# Designing a nanobody against flavin reductase

The target is flavin reductase from Limosilactobacillus: MNNLHSFTSDQLSTSDNYKLLSGLIIPRTIAWVSTLNEDGSVNLAPFSFFSSVPSSRPLITLGIGNKETGVPKDTVRNLLREKEGVVHIPNKDDLVTLNATSATIPYGQSEVTEQELNLVPSNVIKTPALATSRVRLETKLYKEVVVNDHTGKQDASVLLLEVVNYSIDPKIVDDRYYTNITQLDPLIRLSGPNYGHLYDIYSYDRPDHESQPS

The starting nanobody, numbered sequentially like the target rather than by an antibody scheme: QVQLVETGGGLVQAGGSLRLSCAASGRTFSDYFIAWFRQAPGTEREFVALILWNGRTHYADSVKGRFVISRDNDKNMAYLQMNSLKSEDTAIYYCGAPTYVTKRRDKILSNVLYWGQGTQVTVSS

Folding the sequences together gives this model.
Amino acid sequence: MNNLHSFTSDQLSTSDNYKLLSGLIIPRTIAWVSTLNEDGSVNLAPFSFFSSVPSSRPLITLGIGNKETGVPKDTVRNLLREKEGVVHIPNKDDLVTLNATSATIPYGQSEVTEQELNLVPSNVIKTPALATSRVRLETKLYKEVVVNDHTGKQDASVLLLEVVNYSIDPKIVDDRYYTNITQLDPLIRLSGPNYGHLYDIYSYDRPDHESQPS
Amino acid sequence: QVQLVETGGGLVQAGGSLRLSCAASGRTFSDYFIAWFRQAPGTEREFVALILWNGRTHYADSVKGRFVISRDNDKNMAYLQMNSLKSEDTAIYYCGAPTYVTKRRDKILSNVLYWGQGTQVTVSS
């Protein structure tokens, strides 16, 4: 009964390894990130290699590939320079706009996105936030982990960002800090060009009844 | 919450100089984009100069080379040094704190959340 297809990663191209990783590791949460360009304009881009770190610090991670070897994406350049950015959690109403912000554009040309989007000041950091967003994580750069290709040249970064302020629609989080999953209704990334939302939600208690609540 | 107060306006002869000050309070001043605008009677408020948190500056063409914007974050102050003043520089000058910069400078006005009360500059011939 073992008729699985088997491939070693070194048998596959970079593109094929990426297809397998991005297609199998789903659903993915989306971080919709605003950062400041050097000229004071705002860059906005989505990233789906996004997770939290369960530590005493309120940390999130973003895995971001370079535009090309040695050339980081504008979001990474801005985060490394300004040490801050705003992470937004999008829902399905954001899909069309979010997809438009994923387009590859030359540095300094986010004006099209700026001119179409309303921004508001953040509470703690100087980077502005999307006016329409319902969940905003104001972050400061905690650490970069450089990722090198097989020749030793950087081709990606893993950024650890520390959340310094939350701004959340009161319909989404209660006064005990529990999330209303249906109200959050997060947009999720699937394989290729596909997106989705949460559909069936199942709740089960942990088997260890003597554990403290979590 | 930012409060902005302009000072330093007055009457000056053409060719003279004047320095405007903008005092800010509230959030840490170093986080703010600080801009000067002006409005002559019967006209719309127009952009004059901008200074970013990182010291980068932008000027309207009509004042470039004559006006110098600066900031002193320790004192929570921004300054507009106005040299070689002309009669067309006569206006009420406002400092404002825009939330971000657009490449379309005519749109900076719509981004300003906080304004000062203005200070009159009159340039006599």

Every structure and binding effect here is computed and, however believable, has not been measured.

## The nanobody's three binding loops

Each candidate is compared with the reference, the best design so far, which at first is the starting nanobody. Candidate 1 makes the changes R27E+R56V, in CDR1 and CDR2. Neither arginine has known contacts, because the starting design has no reliable placement on the target. Computed binding goes down. Two positive charges are gone, but with the candidate's position also uncertain, there is no structural explanation.

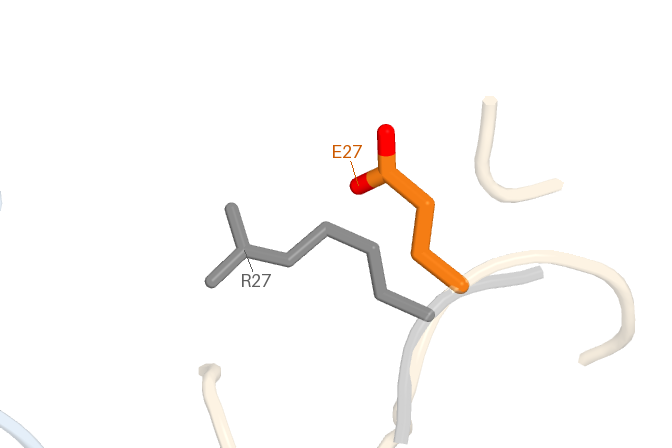
R27E in an overlay with no target residue near enough to draw; close-ups show old side chains in gray, new ones in orange and target residues in blue. Only one of the repeated predictions is pictured each time, with dashes for its possible hydrogen bonds; the description keeps to bonds found in a majority of the models.

Candidate 2, D31E+F33A+R104L, alters two CDR1 residues and one in CDR3, again with no established partners. It is predicted to bind more weakly. No dependable pose emerges, so the longer acid, the missing ring and the lost charge cannot be judged separately.

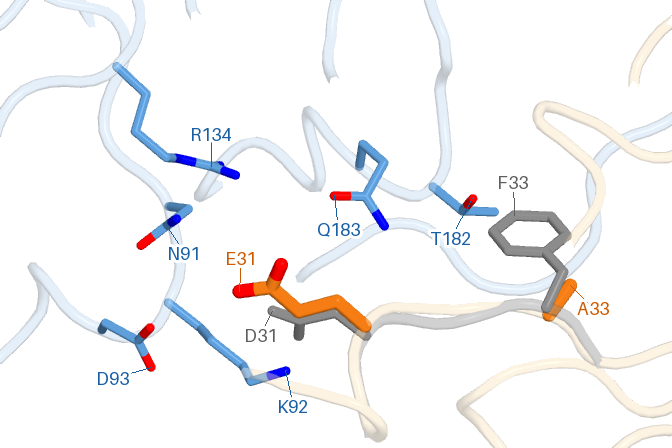
D31E+F33A in an overlay, with target residues including K92, D93 and R134.

Candidate 3 carries only N54D, turning a CDR2 amide with no assigned contacts into an acid. This is predicted to weaken binding. The two side chains are similar in shape, so charge or hydrogen bonding may matter, though no trustworthy pose shows how.

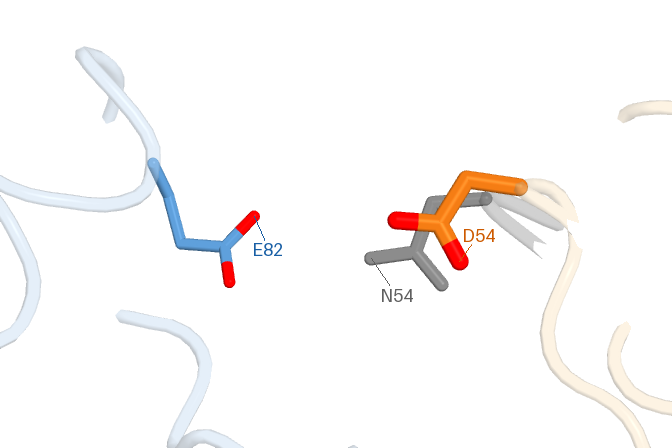
N54D in an overlay, with target E82.

Candidate 4 tries T99V in CDR3, where the threonine likewise has no known partner. Computed binding goes up, and this becomes the reference. The nanobody now has a credible pose, with V99 resting against target V120, P121 and P128. Valine is nearly threonine's shape, with a methyl in place of the hydroxyl. It probably suits this nonpolar patch because burying a hydroxyl without a hydrogen-bond partner is costly.

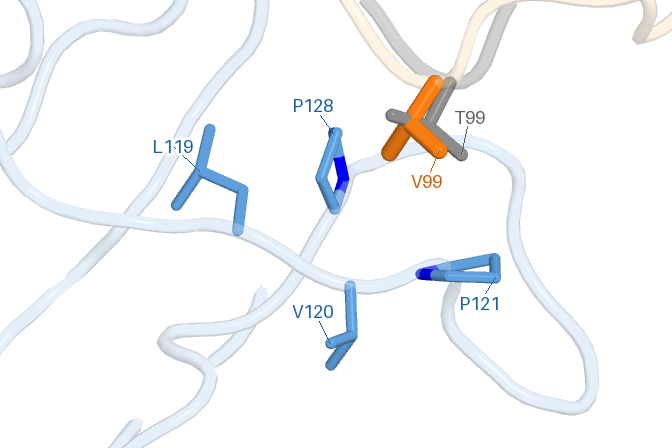
T99V with target L119, V120, P121 and P128.

## The target's loops around G40 and P121

Candidate 5 is R27Y+D31Y+V99A. In the reference, R27 hydrogen-bonds to the backbone of target S122 and I125, D31 lies against target K126, and V99 covers the nonpolar patch. The candidate is predicted to bind much more weakly, and its placement becomes uncertain. Alanine may be too small for the patch, but either tyrosine could also disrupt the CDR1 contacts.

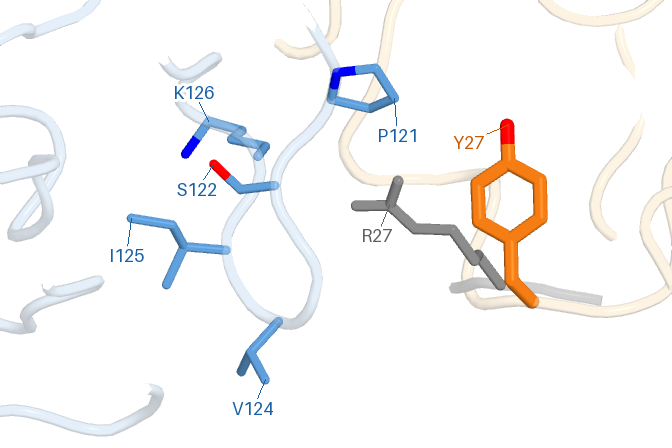
R27Y overlaid on the reference pose, with target S122, I125 and K126.

Candidate 6 combines L52F+K103I. L52 in CDR2 sits against target D39 and G40, while K103 in CDR3 only grazes target G108 and Q109. Computed binding drops sharply, leaving no reliable pose. A rigid phenyl ring could crowd the target's loop, although removing the lysine's charge may contribute too.

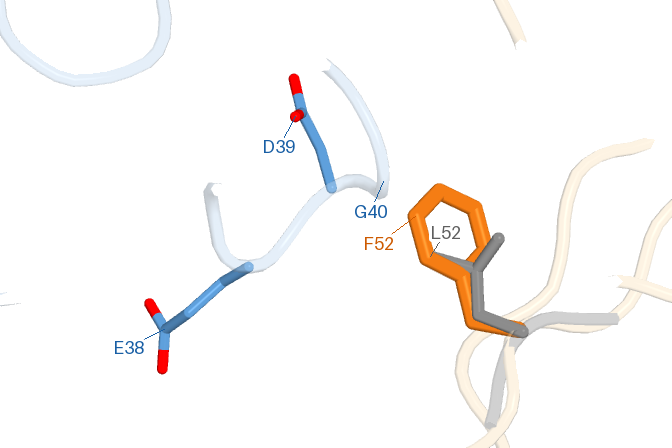
L52F overlaid on the reference pose, with target E38, D39 and G40.

In candidate 7, N54R+Y100S+V101S, all three old residues touch the target. N54 hydrogen-bonds to the backbone of target E38, Y100 leans on target L119, and V101 both contacts target G40 and forms a backbone-to-backbone hydrogen bond with it. The changes are predicted to weaken binding greatly, and the pose is no longer dependable. Serines offer little packing surface, and arginine may be too long to reproduce the asparagine's bond.

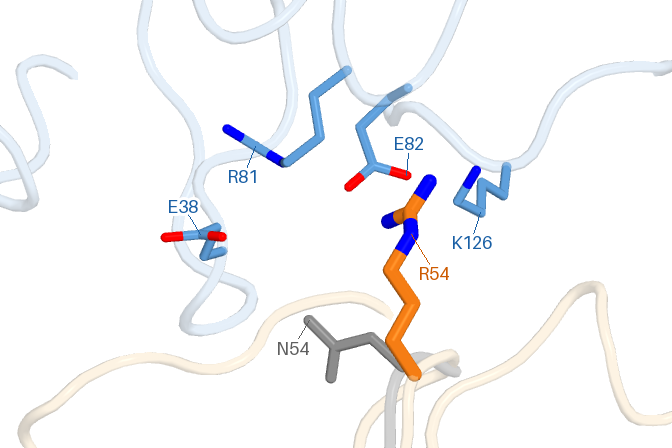
N54R overlaid on the reference pose, with target E38, R81, E82 and K126.

Candidate 8 is R27Q+L52M+W53D. Besides the R27 and L52 contacts already described, it involves W53 in CDR2, which lies across target L36, G40, E82 and K126 and hydrogen-bonds to that E82. Computed binding goes down, with no clear placement. Replacing a broad indole ring with a small acid near target E82 is a plausible cause, but it is not tested alone.

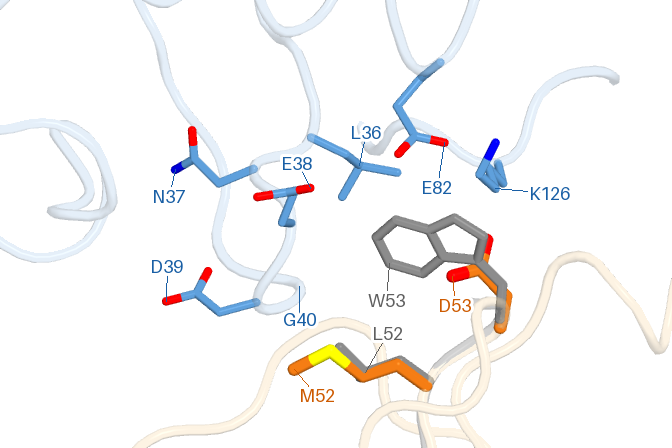
W53D+L52M overlaid on the reference pose, with target L36, D39, G40, E82 and K126.

Candidate 9, Y100F, removes just the hydroxyl from the CDR3 ring that rests on target L119. It is predicted to bind more weakly, and the pose turns uncertain. Since the ring is retained, the hydroxyl itself seems useful, perhaps as a hydrogen-bonding group.

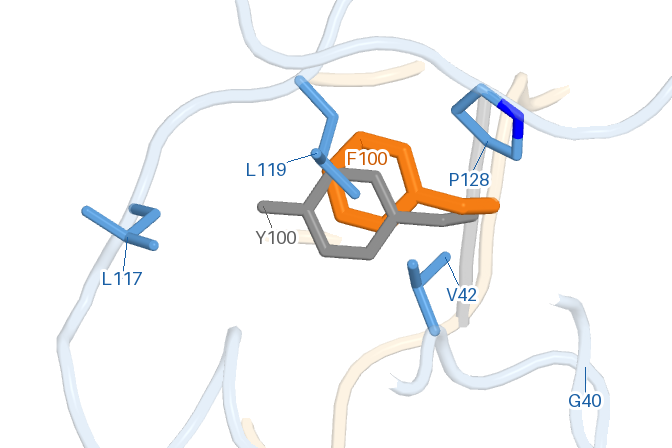
Y100F with target V42, L117, L119 and P128.

## Around target E38 and D39

Candidate 10 brings together D31N+H58Y+T102D. D31 rests on target K126, H58 in CDR2 only brushes target D39, and T102 in CDR3 lightly touches target T113. Computed binding goes up, and all three changes carry forward.

N31 and D102 keep much the same contacts as their predecessors, while Y58 gains a hydrogen bond to the backbone of target D39. Elsewhere, K103 forms a salt bridge with target D39, Y100 reaches target V42, and R104 meets target T113. R27 loses its bond to target I125, and L52 its contact with target G40. Tyrosine's longer reach is an attractive explanation, but the benefit belongs to the set.

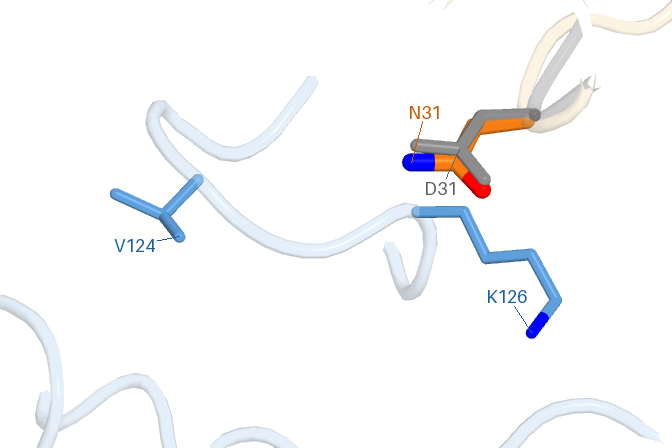
D31N with target V124 and K126.

Candidate 11 makes two conservative changes, R56K+V101I. R56 lies against target D39, and V101 has its packing and backbone bond with target G40. Together they are predicted to weaken binding. I101 preserves both interactions, but K56 merely skims target E38, and Y58 loses its bond to target D39. This suggests that lysine's charge cannot stand in for arginine's broad, flat guanidinium group.

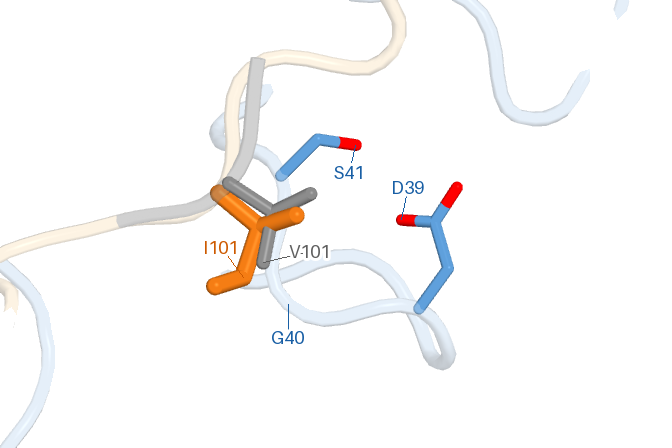
V101I with target D39, G40 and S41.

Candidate 12 is L52V+P98L+V101I. L52 contacts target D39, P98 in CDR3 has no consistent target partner, and V101 sits on target G40. Computed binding rises substantially, making this the reference.

V52 touches target D39 and G40 only lightly, L98 makes no lasting contact, and I101 holds target G40 as before. R56 gains a hydrogen bond to the backbone of target E38, D102 settles on target T113, and K103 on target G108. Meanwhile W53 loses its contact with target G40 and its bond to target E82, and R104 leaves target T113. These exchanges do not readily explain so large a gain. A smaller residue at 52, or a backbone freed from proline at 98, may let the loops seat better. Isoleucine at 101 is at least tolerated, which points toward R56K as the problem in candidate 11.

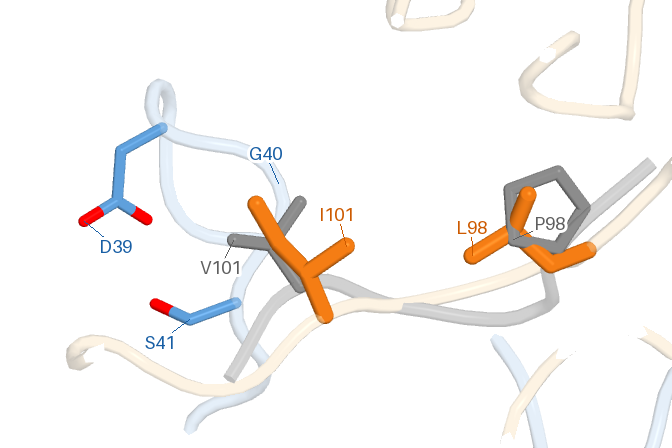
V101I+P98L with target D39, G40 and S41.

Candidate 13 tests N31S+N54R+R56Q. N31 now hydrogen-bonds to the backbone of target V124 and rests on target K126. N54 and R56 both bond to the backbone of target E38, and R56 also lies against target D39. The candidate is predicted to bind far more weakly and has no reliable pose. Backbone hydrogen bonds demand the right reach and angle, so changing the length of all three side chains probably disturbs them.

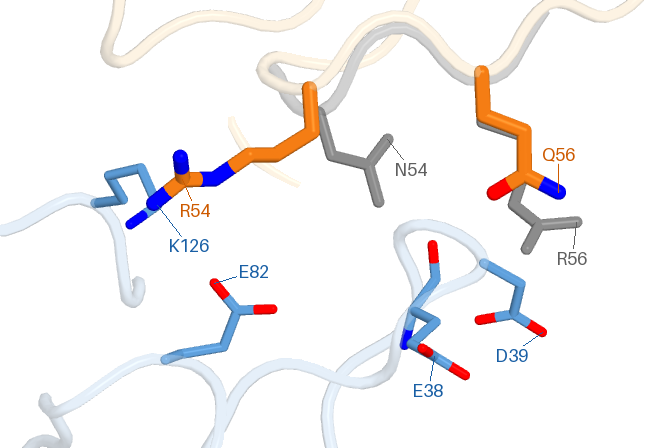
N54R+R56Q overlaid on the reference pose, with target E38, D39, E82 and K126.

## The rim near target N118 and the contacts beside K126

Candidate 14, T28N+N111R, changes one residue in CDR1 and one in CDR3, neither of which has a persistent target contact. The pair is predicted to strengthen binding and joins the reference. R111 hydrogen-bonds to target N118 and N28 grazes target N123, while D102 stops packing against target T113. Arginine likely spans a gap that asparagine could not, although N28 may share the credit.

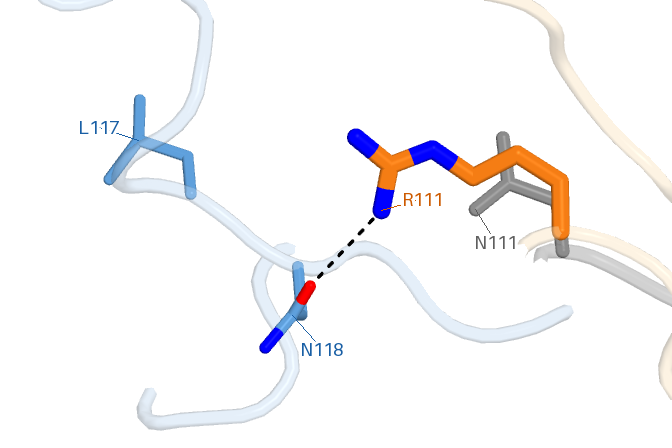
N111R with target L117 and N118.

Candidate 15 is N31D+V99W+K103L. N31 lies against target K126, V99 sits on target P121, and K103 forms the salt bridge with target D39. Computed binding falls steeply, and the placement becomes unreliable. Leucine cannot pair with an acid, and tryptophan may overfill a spot that suits valine. The return to aspartate at 31 could add to the loss.

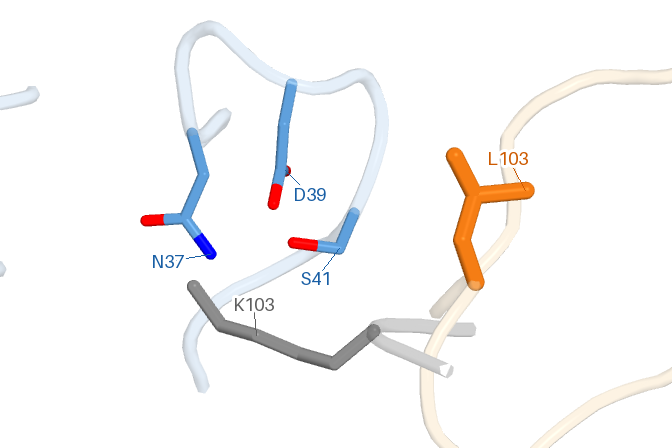
K103L overlaid on the reference pose, with target N37, D39 and S41.

Candidate 16 carries W53L+R56Y+R111F. W53 spans target L36, E82 and K126, R56 engages target E38 and D39, and R111 bonds to target N118. These changes are predicted to weaken binding severely, and no credible pose remains. Leucine covers less surface than tryptophan, tyrosine lacks the charge that complements the acidic loop, and phenylalanine's ring cannot donate the hydrogen bond. Any of these could be responsible.

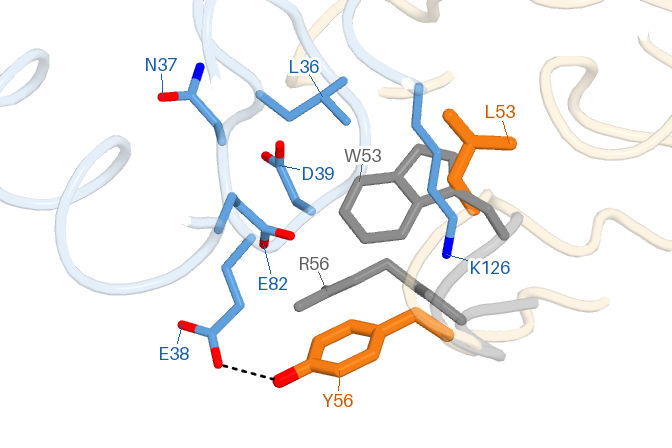
W53L+R56Y overlaid on the reference pose, with target L36, E38, D39, E82 and K126.

Candidate 17 pairs N31D+R56K. N31 contacts target K126, while R56 bonds to the backbone of target E38 and lies on target D39. Computed binding goes down. D31 still touches target K126 and K56 still touches target D39, but the bond to target E38 is absent. As in candidate 11, lysine appears to be an incomplete substitute for arginine, though the effect of D31 is not isolated.

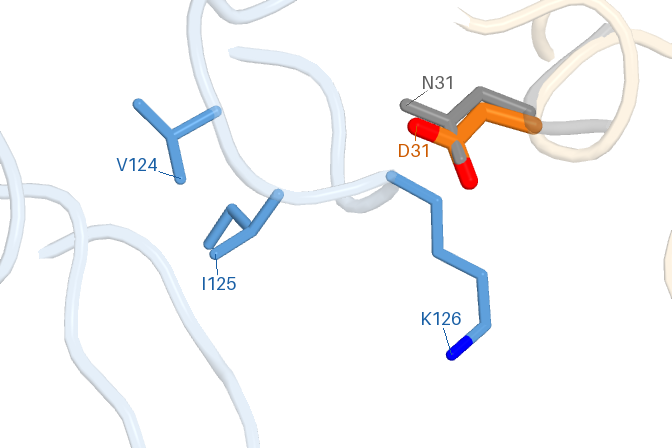
N31D with target V124, I125 and K126.

Candidate 18 is W53M+K103L, replacing the ring that covers target L36, E82 and K126 and the lysine that pairs with target D39. It is predicted to bind much more weakly, with no dependable placement. Flexible methionine probably cannot match the flat indole surface, and leucine gives up the salt bridge. How the loss divides between them is unknown.

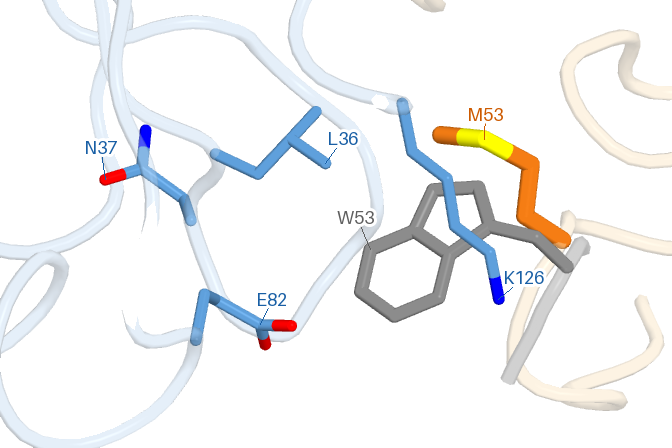
W53M overlaid on the reference pose, with target L36, N37, E82 and K126.

## The whole interface

The best design is candidate 14, which carries T28N+D31N+L52V+H58Y+P98L+T99V+V101I+T102D+N111R. It has a confidently modelled interface and is predicted to bind far more tightly than the starting nanobody.

Its sequence: QVQLVETGGGLVQAGGSLRLSCAASGRNFSNYFIAWFRQAPGTEREFVALIVWNGRTYYADSVKGRFVISRDNDKNMAYLQMNSLKSEDTAIYYCGALVYIDKRRDKILSRVLYWGQGTQVTVSS

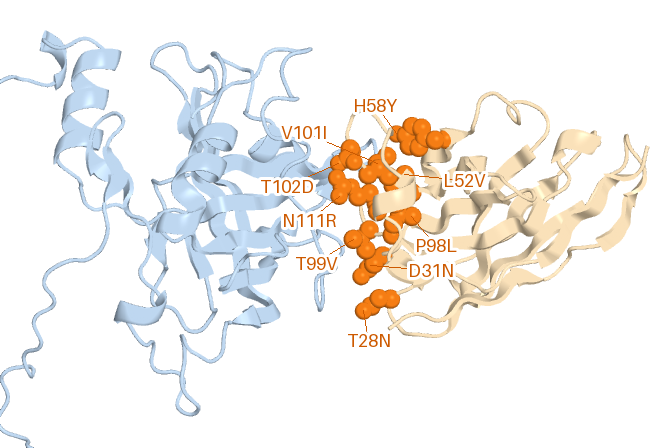
The whole final complex, with the target pale blue, the nanobody pale orange and side chains that differ from the start as orange spheres.

At the target's acidic E38–D39 loop, the predictions favor hydrogen-bond donors of the right reach, together with positive charge. Nanobody N54, R56 and Y58 bond to the loop's backbone, and K103 pairs with the side chain of target D39. Next door, target G40 has no side chain and allows a close approach by nanobody F33, V52 and I101, the last bonding backbone to backbone.

Around target P121, the predictions favor modest nonpolar side chains, here nanobody V99 and L113. Nanobody Y100 packs against target V42 and L119 and hydrogen-bonds to the latter's backbone, consistent with the preference for tyrosine over phenylalanine. A broad aromatic, W53, covers target L36, E82 and K126. At the edges, N31 rests on target K126 and the long R111 reaches target N118.

The clearest changes to avoid, each tested alone, are an acid at nanobody position 54 and loss of the hydroxyl at 100, and valine is preferred to threonine at 99. Combined changes also argue, less certainly, against replacing W53 or R56, removing the charge at 103, placing a bulky ring at 52, or making 99 much smaller or larger.